Our target is a TIR domain-containing protein from Rotaria, and this is the stretch we work with: MLQQQQQKHVMLSYEWQVQKLVLSIYDYLVEKQVPVWMDIKAGIPSDNLYEGIAEAVENSSCFVCFMTPDYQESDFCKQELQYAKQCNIPIIPLKLEENWSPTSWLGNEL
The binder we start from is a small protein of two helices behind a short leading segment: QKYKFEFDLSENLKKFSELIEEYWEERYGGGKASEEVEEFIDAYDKFLDKLIEKIREIRAENQ

Structure prediction before any mutation:
């Protein structure tokens, strides 16, 4: 790499069960030439996942979280969102479940 | 302050997994969607337009 003139990306943070929806948004952002990061597109090895995710968060201009009950129950998603907040990354919450609102750690973070 | 629930897809999520492949075919693969999927596409595209507008606003503010 000669040099890093990459713009910071929009990070998509999600629990895997809504991955198809996330992919549709990923493709849309790519179509609109918005830099976007999604874990399955980054090619991160499974045993290096924490390091890859931390770097993705640090290089984010915007963090989009896909809120479901499963997202709220995921320790992985919790660590991602909490790190994004620690890094002062702006967060866009997307609510994906009818008759549900985030509670616990997720409700307190947003 | 924190953003809360500006973007709510919950009403359409139940049909999403059934319709997303036709959505991709119509949008990216050159196929034609059914009438039911066309209504979903219109609603979803409007959501996407609002989402990208917000993303661009945030990214511009962080320059």
């Amino acid at each position: 790499m000669l040099q890093q003139q990459q713009q910071k990306h929009v990070m998509l943070s999600y629990e895997w069960q809504v991955q198809k929806l996330v992919l549709s948004i990923y493709d849309y952002l790519v179509e609109k030439q918005v830099p976007v990061w999604m874990d399955i597109k980054a090619g991160i090895p499974s045993d290096n996942l924490y390091e890859g995710i931390a770097e993705a968060v640090e290089n984010s201009s915007c963090f989009v979280c896909f809120m479901t009950p499963d997202y709220q129950e995921s320790d992985f998603c919790k660590q991602e969102l909490q790190y994004a907040k620690q890094c002062n990354i702006p967060i866009i919450p997307l609510k994906l479940e009818e008759n549900w609102s985030p509670t616990s750690w997720l409700g307190n973070e947003l | 302050q924190k953003y809360k629930f500006e973007f709510d897809l919950s009403e359409n999520l139940k049909k999403f997994s059934e319709l997303i492949e036709e959505y991709w075919e119509e949008r990216y693969g050159g196929g034609k969607a059914s009438e039911e999927v066309e209504e979903f596409i219109d609603a979803y595209d409007k959501f996407l337009d609002k989402l990208i507008e917000k993303i661009r606003e945030i990214r511009a503010e962080n320059q």
Every structure and every verdict on binding here is computed; nothing has been measured.

Begin near the end of the binder's first helix. What happens if Tyr28 to Arg is the only change? The predicted effect is neutral, so the reference stays as it was. The binder's Tyr28 hydrogen-bonds to the target's Glu31, while Arg28 settles on no lasting partner. Opposite charges could have attracted here, yet the model shows no such pairing, and losing the tyrosine's bond seems to cost little.

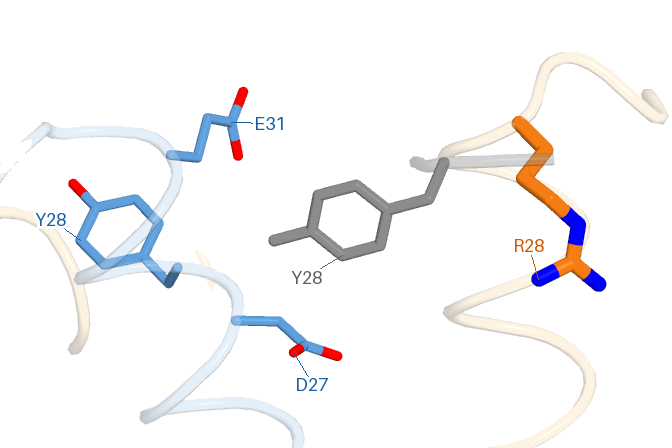
Tyr28 to Arg, with the old side chain in gray, the new one in orange and the target's Asp27, Tyr28 and Glu31 in blue. The close-ups each come from a single predicted structure, whose polar contacts are dashed; the discussion ignores those that don't recur across predictions.

Now go to the other end of the chain, to the leading loop. What does Lys2 to Ile do? It is predicted to be harmless, and the reference is kept. Lys2 touches nothing steadily, whereas Ile2 rests against the target's Ile91, Pro93 and Leu110, greasy neighbors that suit it. But the binder's Phe5 lets go of Met67, Lys95 and Pro102, so the gain probably only offsets a loss.

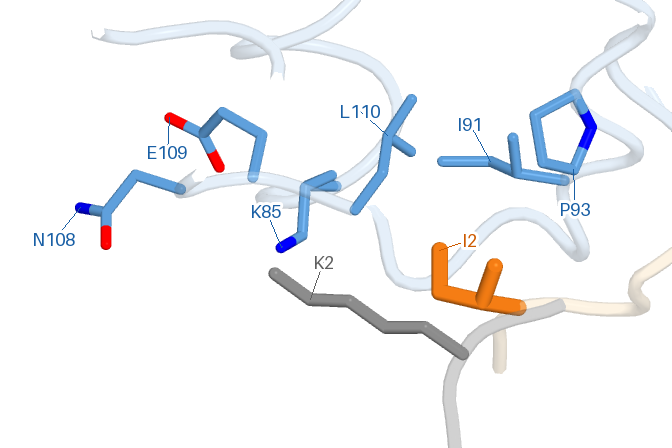
Lys2 to Ile, shown with the target's Ile91, Pro93 and Leu110 among the nearby residues.

Suppose two changes come together: Lys4 to Leu in the leading loop and Ile52 to Leu in the second helix. Better, worse or level? Level, by prediction, and neither change is carried forward. Leu4 only grazes the target's Ile92 and Pro93. Leu52 still meets Tyr28 and Lys32 but gives up Leu29 and Val34. Both residues at position 52 are oily and equal in size, which may be why the swap matters so little.

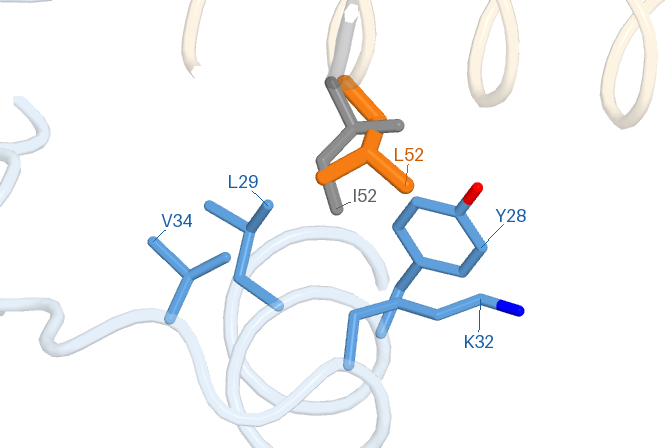
Ile52 to Leu, beside the target's Tyr28, Leu29, Lys32 and Val34.

Back to the first helix: would Tyr28 to Lys behave differently from the arginine? The predicted effect is again neutral, and the reference stands. Lys28 loses the hydrogen bond to the target's Glu31 and finds no steady contact in its place. Two different positive side chains now give the same answer, which suggests that this bond contributes little.

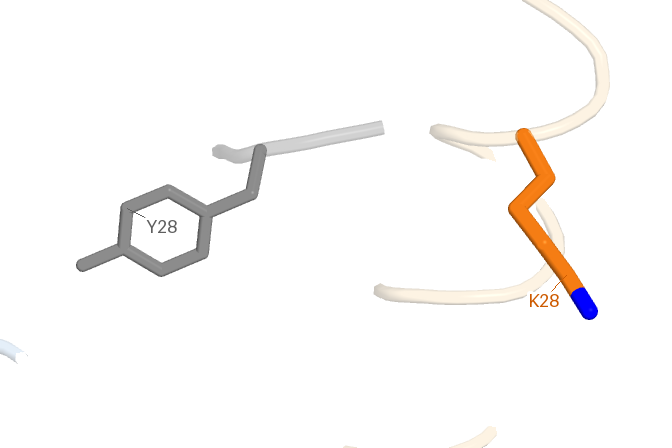
Tyr28 to Lys, with the old binder laid onto the new pose.

What if three changes arrive at once: Tyr28 to Met in the first helix, with Ile55 to Tyr and Asn62 to Lys in the second? Together they are predicted to be very harmful, and all three are dropped. The modelled complex no longer settles into a dependable arrangement, so the new contacts cannot be read. In the reference, Ile55 nestles against the target's Val10 and Leu29, and a bulkier, more polar tyrosine may not fit there. The trial cannot prove that this change is the culprit.

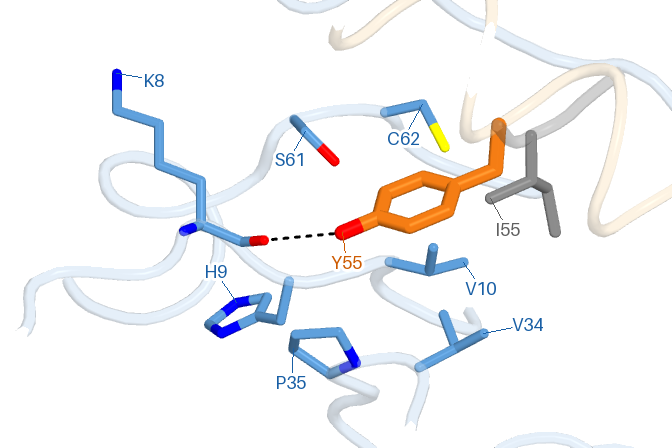
Ile55 to Tyr, near the target's Val10, Val34, Pro35 and Cys62.

Return to the leading loop. How does the binder take Lys2 to Asn together with Tyr3 to Ile? This pair is predicted to be harmless, and the reference does not move. Neither Lys2 nor Asn2 holds a steady contact. Tyr3 has only a faint touch on the target's Leu110, and Ile3 loses even that. With so little at stake, a level result is what we would expect.

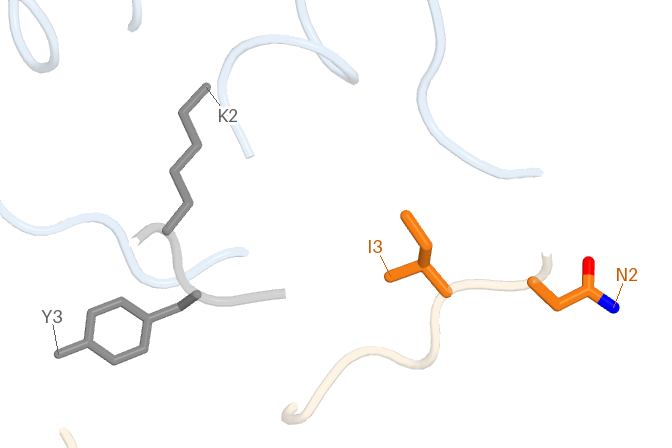
Lys2 to Asn and Tyr3 to Ile, with the old binder laid onto the new pose.

Consider next Lys2 to Asn again, now joined by Trp24 to Tyr in the first helix and Asn62 to Gln near the end of the second. Where does this trio land? The predicted effect is plainly positive, and all three changes enter the reference. Trp24 packs against the target's Leu23 and Ser24; Tyr24 keeps Ser24 and adds hydrogen bonds to its backbone and to Asp27. Gln62, a little longer than asparagine, reaches the backbone of Ser61. Asn2 still touches nothing steadily. The new polar bonds may explain the gain, but the trial does not separate positions 24 and 62.

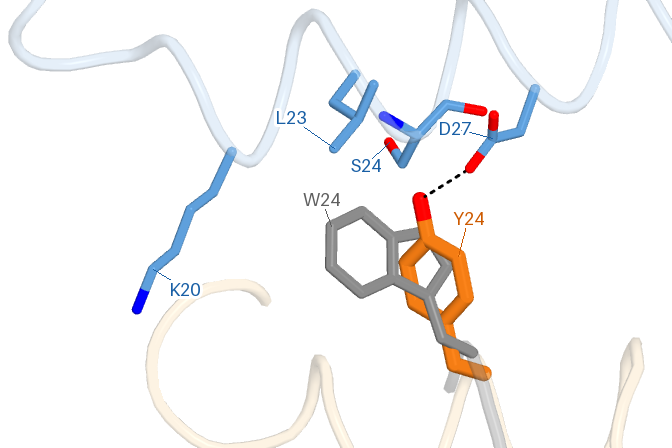
Trp24 to Tyr, with the target's Lys20, Leu23, Ser24 and Asp27.

What does a single acid do in the middle of the second helix, with Leu51 to Glu? It is predicted to be very harmful, and the reference is unchanged. Leu51 sits among the target's Ile25, Ile92 and Leu94, all oily. With Glu51 the model finds no arrangement it can trust. A charged side chain is a poor match for such greasy surroundings, and since this change stands alone, the blame falls on it.

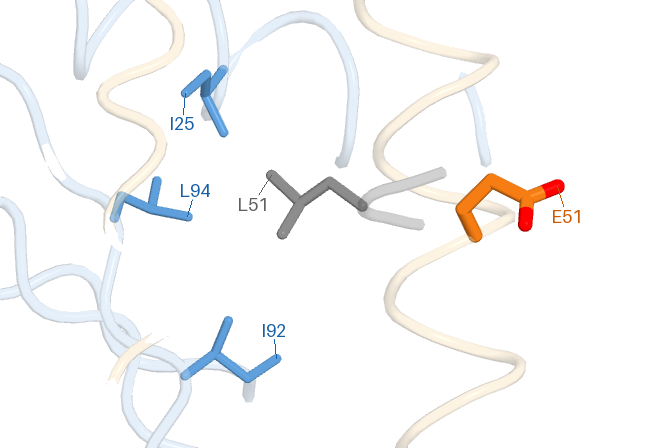
Leu51 to Glu, laid onto the earlier design's pose beside the target's Ile25, Ile92 and Leu94.

Where the loop runs into the first helix, what follows from Asp8 to Glu with Leu9 to Thr? The predicted effect is neutral, and neither change is kept. Asp8 lies against the target's Lys95, while Glu8 only brushes it. Thr9 gives up Leu9's packing on Leu21 and its backbone hydrogen bond with Lys95. Those losses look as if they should hurt, and the contacts do not explain why they don't.

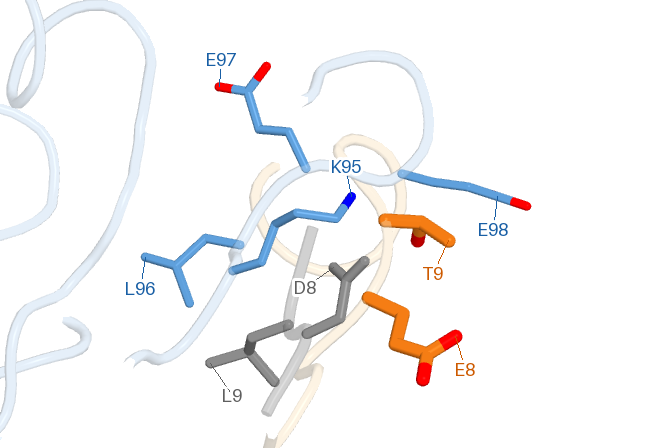
Asp8 to Glu and Leu9 to Thr, near the target's Lys95, Leu96, Glu97 and Glu98.

Try three more: Tyr3 to Gln in the loop, with Leu48 to Phe and Ile58 to Arg in the second helix. What is the verdict? The predicted effect is plainly negative, and the reference stays. Phe48 keeps the target's Tyr28 and adds Ile25, and Gln3 makes only faint contacts, as Tyr3 did. Arg58 still lies on Pro90 and Ile92, but it brings a positive charge to an oily patch. That is a plausible cost, though not an isolated one.

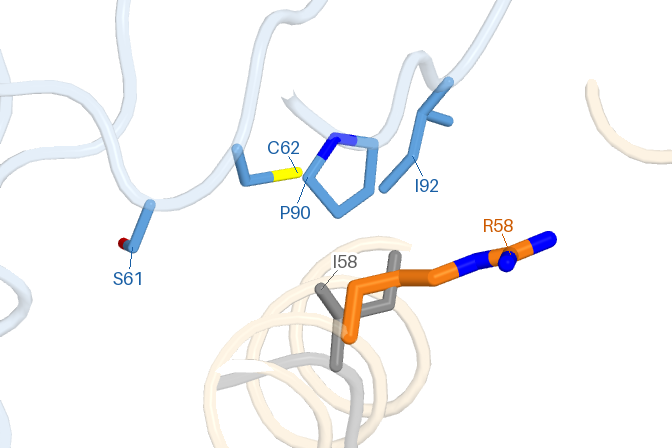
Ile58 to Arg, with the target's Ser61, Cys62, Pro90 and Ile92.

Position 28 comes up once more. What if the side chain is purely oily, with Tyr28 to Leu? This is predicted to be harmless too, so the reference remains. Leu28 loses the hydrogen bond to the target's Glu31 and gains no steady contact. Arginine, lysine and leucine, each tested alone, all leave the prediction level, so this spot appears tolerant.

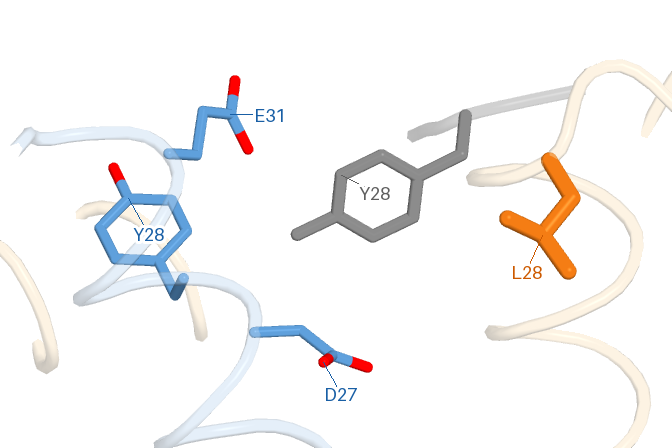
Tyr28 to Leu, beside the target's Asp27, Tyr28 and Glu31.

Now combine Phe7 to Asp in the leading loop, Ser10 to Lys early in the first helix and Gln62 to Leu near the end of the second. How does the set fare? It is predicted to be plainly harmful, and nothing is carried forward. Phe7 covers the target's Ile92 and Leu94 and shares a backbone hydrogen bond with Lys95; Asp7 keeps none of this. Lys10 barely reaches Leu96 and Glu98, and Leu62 loses the bond to Ser61's backbone. Replacing an aromatic ring with a charge on an oily patch is the likeliest cost, but the three are not separated.

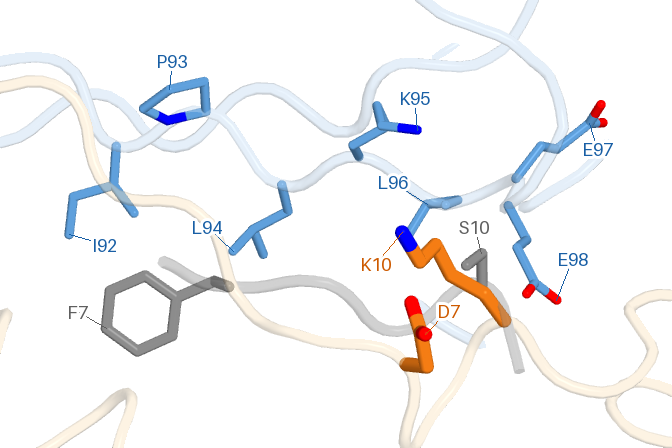
Phe7 to Asp and Ser10 to Lys, with the target's Ile92, Leu94, Lys95 and Glu98 among those drawn.

Stay on the second helix for Tyr44 to Phe, Lys54 to Met and Arg59 to Tyr. Do they help as a group? No: the predicted effect is plainly negative, and the reference holds. Phe44 keeps the target's Leu21 but lacks the hydroxyl, so the hydrogen bond to Ser24 is gone. Met54 rests on Ile92 just as Lys54 did. Tyr59 still bonds to Lys8's backbone, yet loses Pro35 and the bond to Ser61. Lost polar bonds may be the reason, without telling us which one matters most.

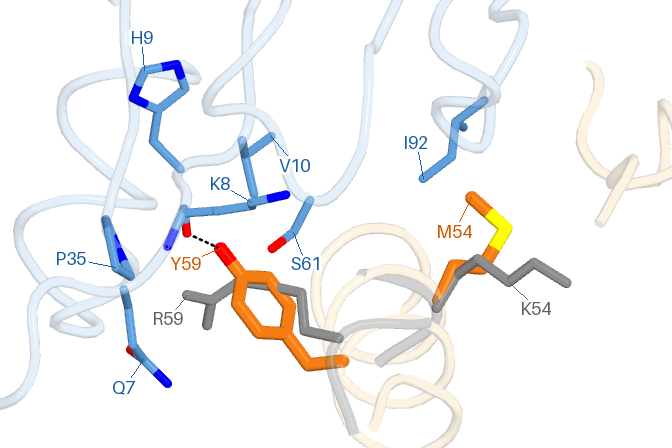
Lys54 to Met and Arg59 to Tyr, with the target's Lys8, Val10, Pro35, Ser61 and Ile92 among those drawn.

What about one change in the first helix, Ile20 to Glu? The predicted effect is plainly positive, and Glu20 joins the reference. Ile20 hardly touches the target's Ser24. Glu20 packs on Lys20 and forms a salt bridge with it, so a pairing of opposite charges is the natural explanation.

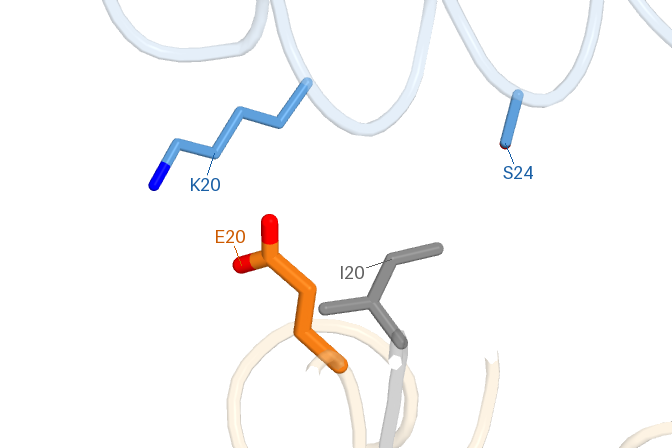
Ile20 to Glu, with the target's Lys20 and Ser24.

Then what if that charge is reversed, Glu20 to Arg, along with Asp8 to Met and Glu11 to Asp? The trio is predicted to be very harmful, and the reference is retained. Arg20 loses the salt bridge and now carries the same charge as the target's Lys20. Met8 still packs on Lys95 but cannot pair with its charge. Asp11 only grazes Leu96. The whole binder also shifts, so lost charge pairing is a reasonable suspicion rather than a proof.

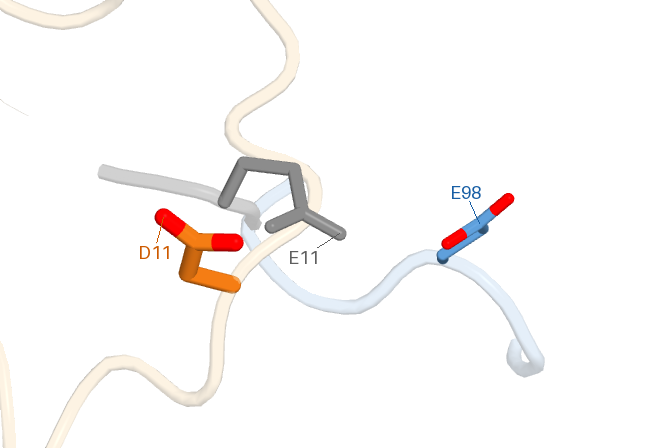
Glu11 to Asp, with the target's Glu98.

How about Glu6 to Gln in the loop with Leu13 to Ala in the first helix? This pair is predicted to be plainly helpful, and both changes are adopted. Position 6 has no steady contact before or after. Leu13 packs on the target's Val18, Leu21 and Leu96, while the small Ala13 only skims the last two. On paper that is a loss, and the contacts do not explain the gain.

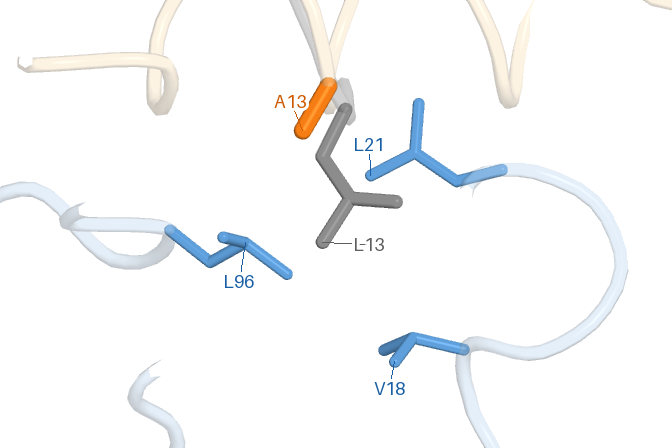
Leu13 to Ala, near the target's Val18, Leu21 and Leu96.

Further along the first helix, can Tyr23 to Ser be afforded? The prediction says no: the change is very harmful, and the reference is kept. Tyr23 lies against the target's Ser24, and Ser23 reaches nothing. Neighboring Tyr24 also loses its bond to Ser24's backbone. A small side chain probably cannot fill the space of an aromatic ring.

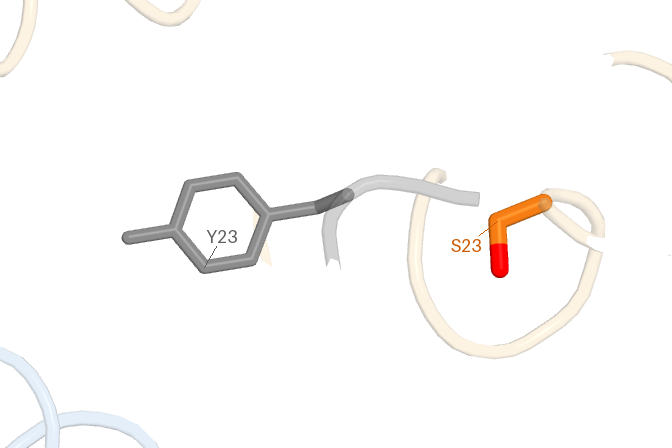
Tyr23 to Ser, with the old binder laid onto the new pose.

In the second helix, what do Phe47 to Ala and Ile52 to Val do together? They are predicted to be harmless, and the reference does not change. In this reference Phe47 has no steady contact to lose. Val52 keeps the target's Tyr28 and Lys32 and gives up only Leu29, as might be expected of a slightly shorter oily side chain.

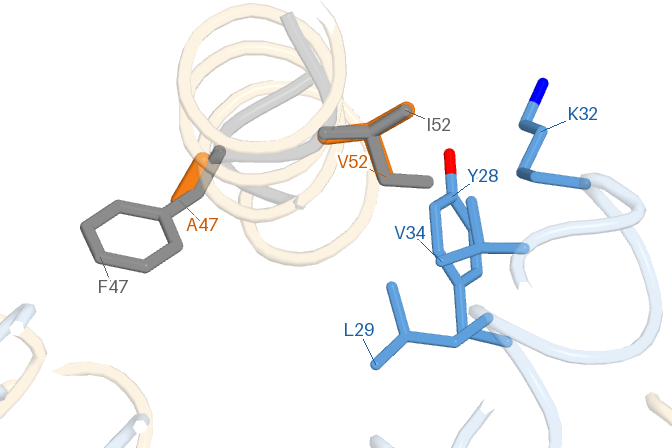
Phe47 to Ala and Ile52 to Val, with the target's Tyr28, Leu29, Lys32 and Val34.

Finally, what of Tyr3 to Val in the loop with Asp45 to Leu in the second helix? The predicted effect is neutral, and neither is kept. Val3 loses Tyr3's contact with the target's Pro102, while Leu45 packs on Tyr28 just as Asp45 does. The loop contact seems to be worth little.

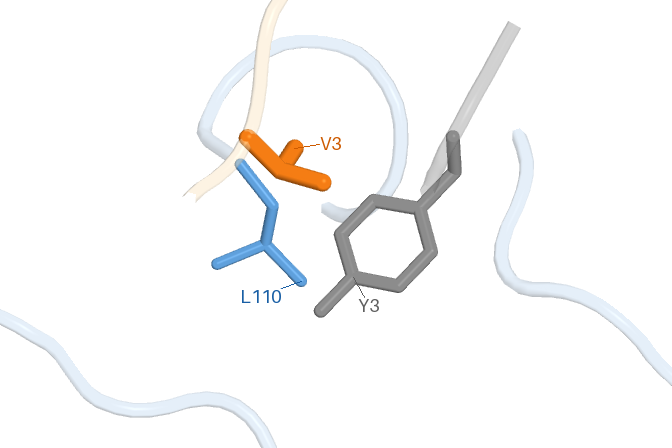
Tyr3 to Val, with the old binder laid onto the new pose and the target's Leu110 drawn.

So which design is the best? It is the one that carries Asn2, Gln6, Ala13, Glu20, Tyr24 and Gln62, and it is predicted to be far better than the start: QNYKFQFDLSENAKKFSELEEEYYEERYGGGKASEEVEEFIDAYDKFLDKLIEKIREIRAEQQ

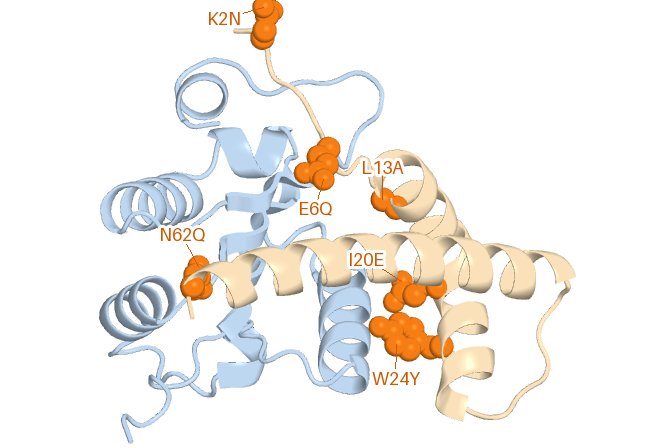
The whole final complex, with the target in pale blue, the binder in pale orange and the side chains that differ from the start as orange spheres.

What, then, does this target want from a binder? The predictions favor oily side chains over its patch of Ile25, Ile92 and Leu94. Leu51 is the clearest case, since an acid there is ruinous by itself. Phe7 and Ile58 point the same way, though their charged replacements were tried only in company. Ile55 is best left alone, with the same caution. At position 52, leucine and valine both pass, each as part of a harmless pair.

Along the first helix, the predictions favor an aromatic ring at position 23 and a negative charge at position 20, facing the target's Lys20. Avoid a positive charge there, although that reversal was never tested alone. Tyr24 and Gln62, whose side chains can bond to the target's backbone, arrived together in a helpful trial, and Tyr44 and Arg59 look worth keeping for their polar bonds. Ala13 is favored alongside Gln6 for reasons the contacts do not show. Positions 2, 3 and 28 appear forgiving, so design effort is better spent elsewhere.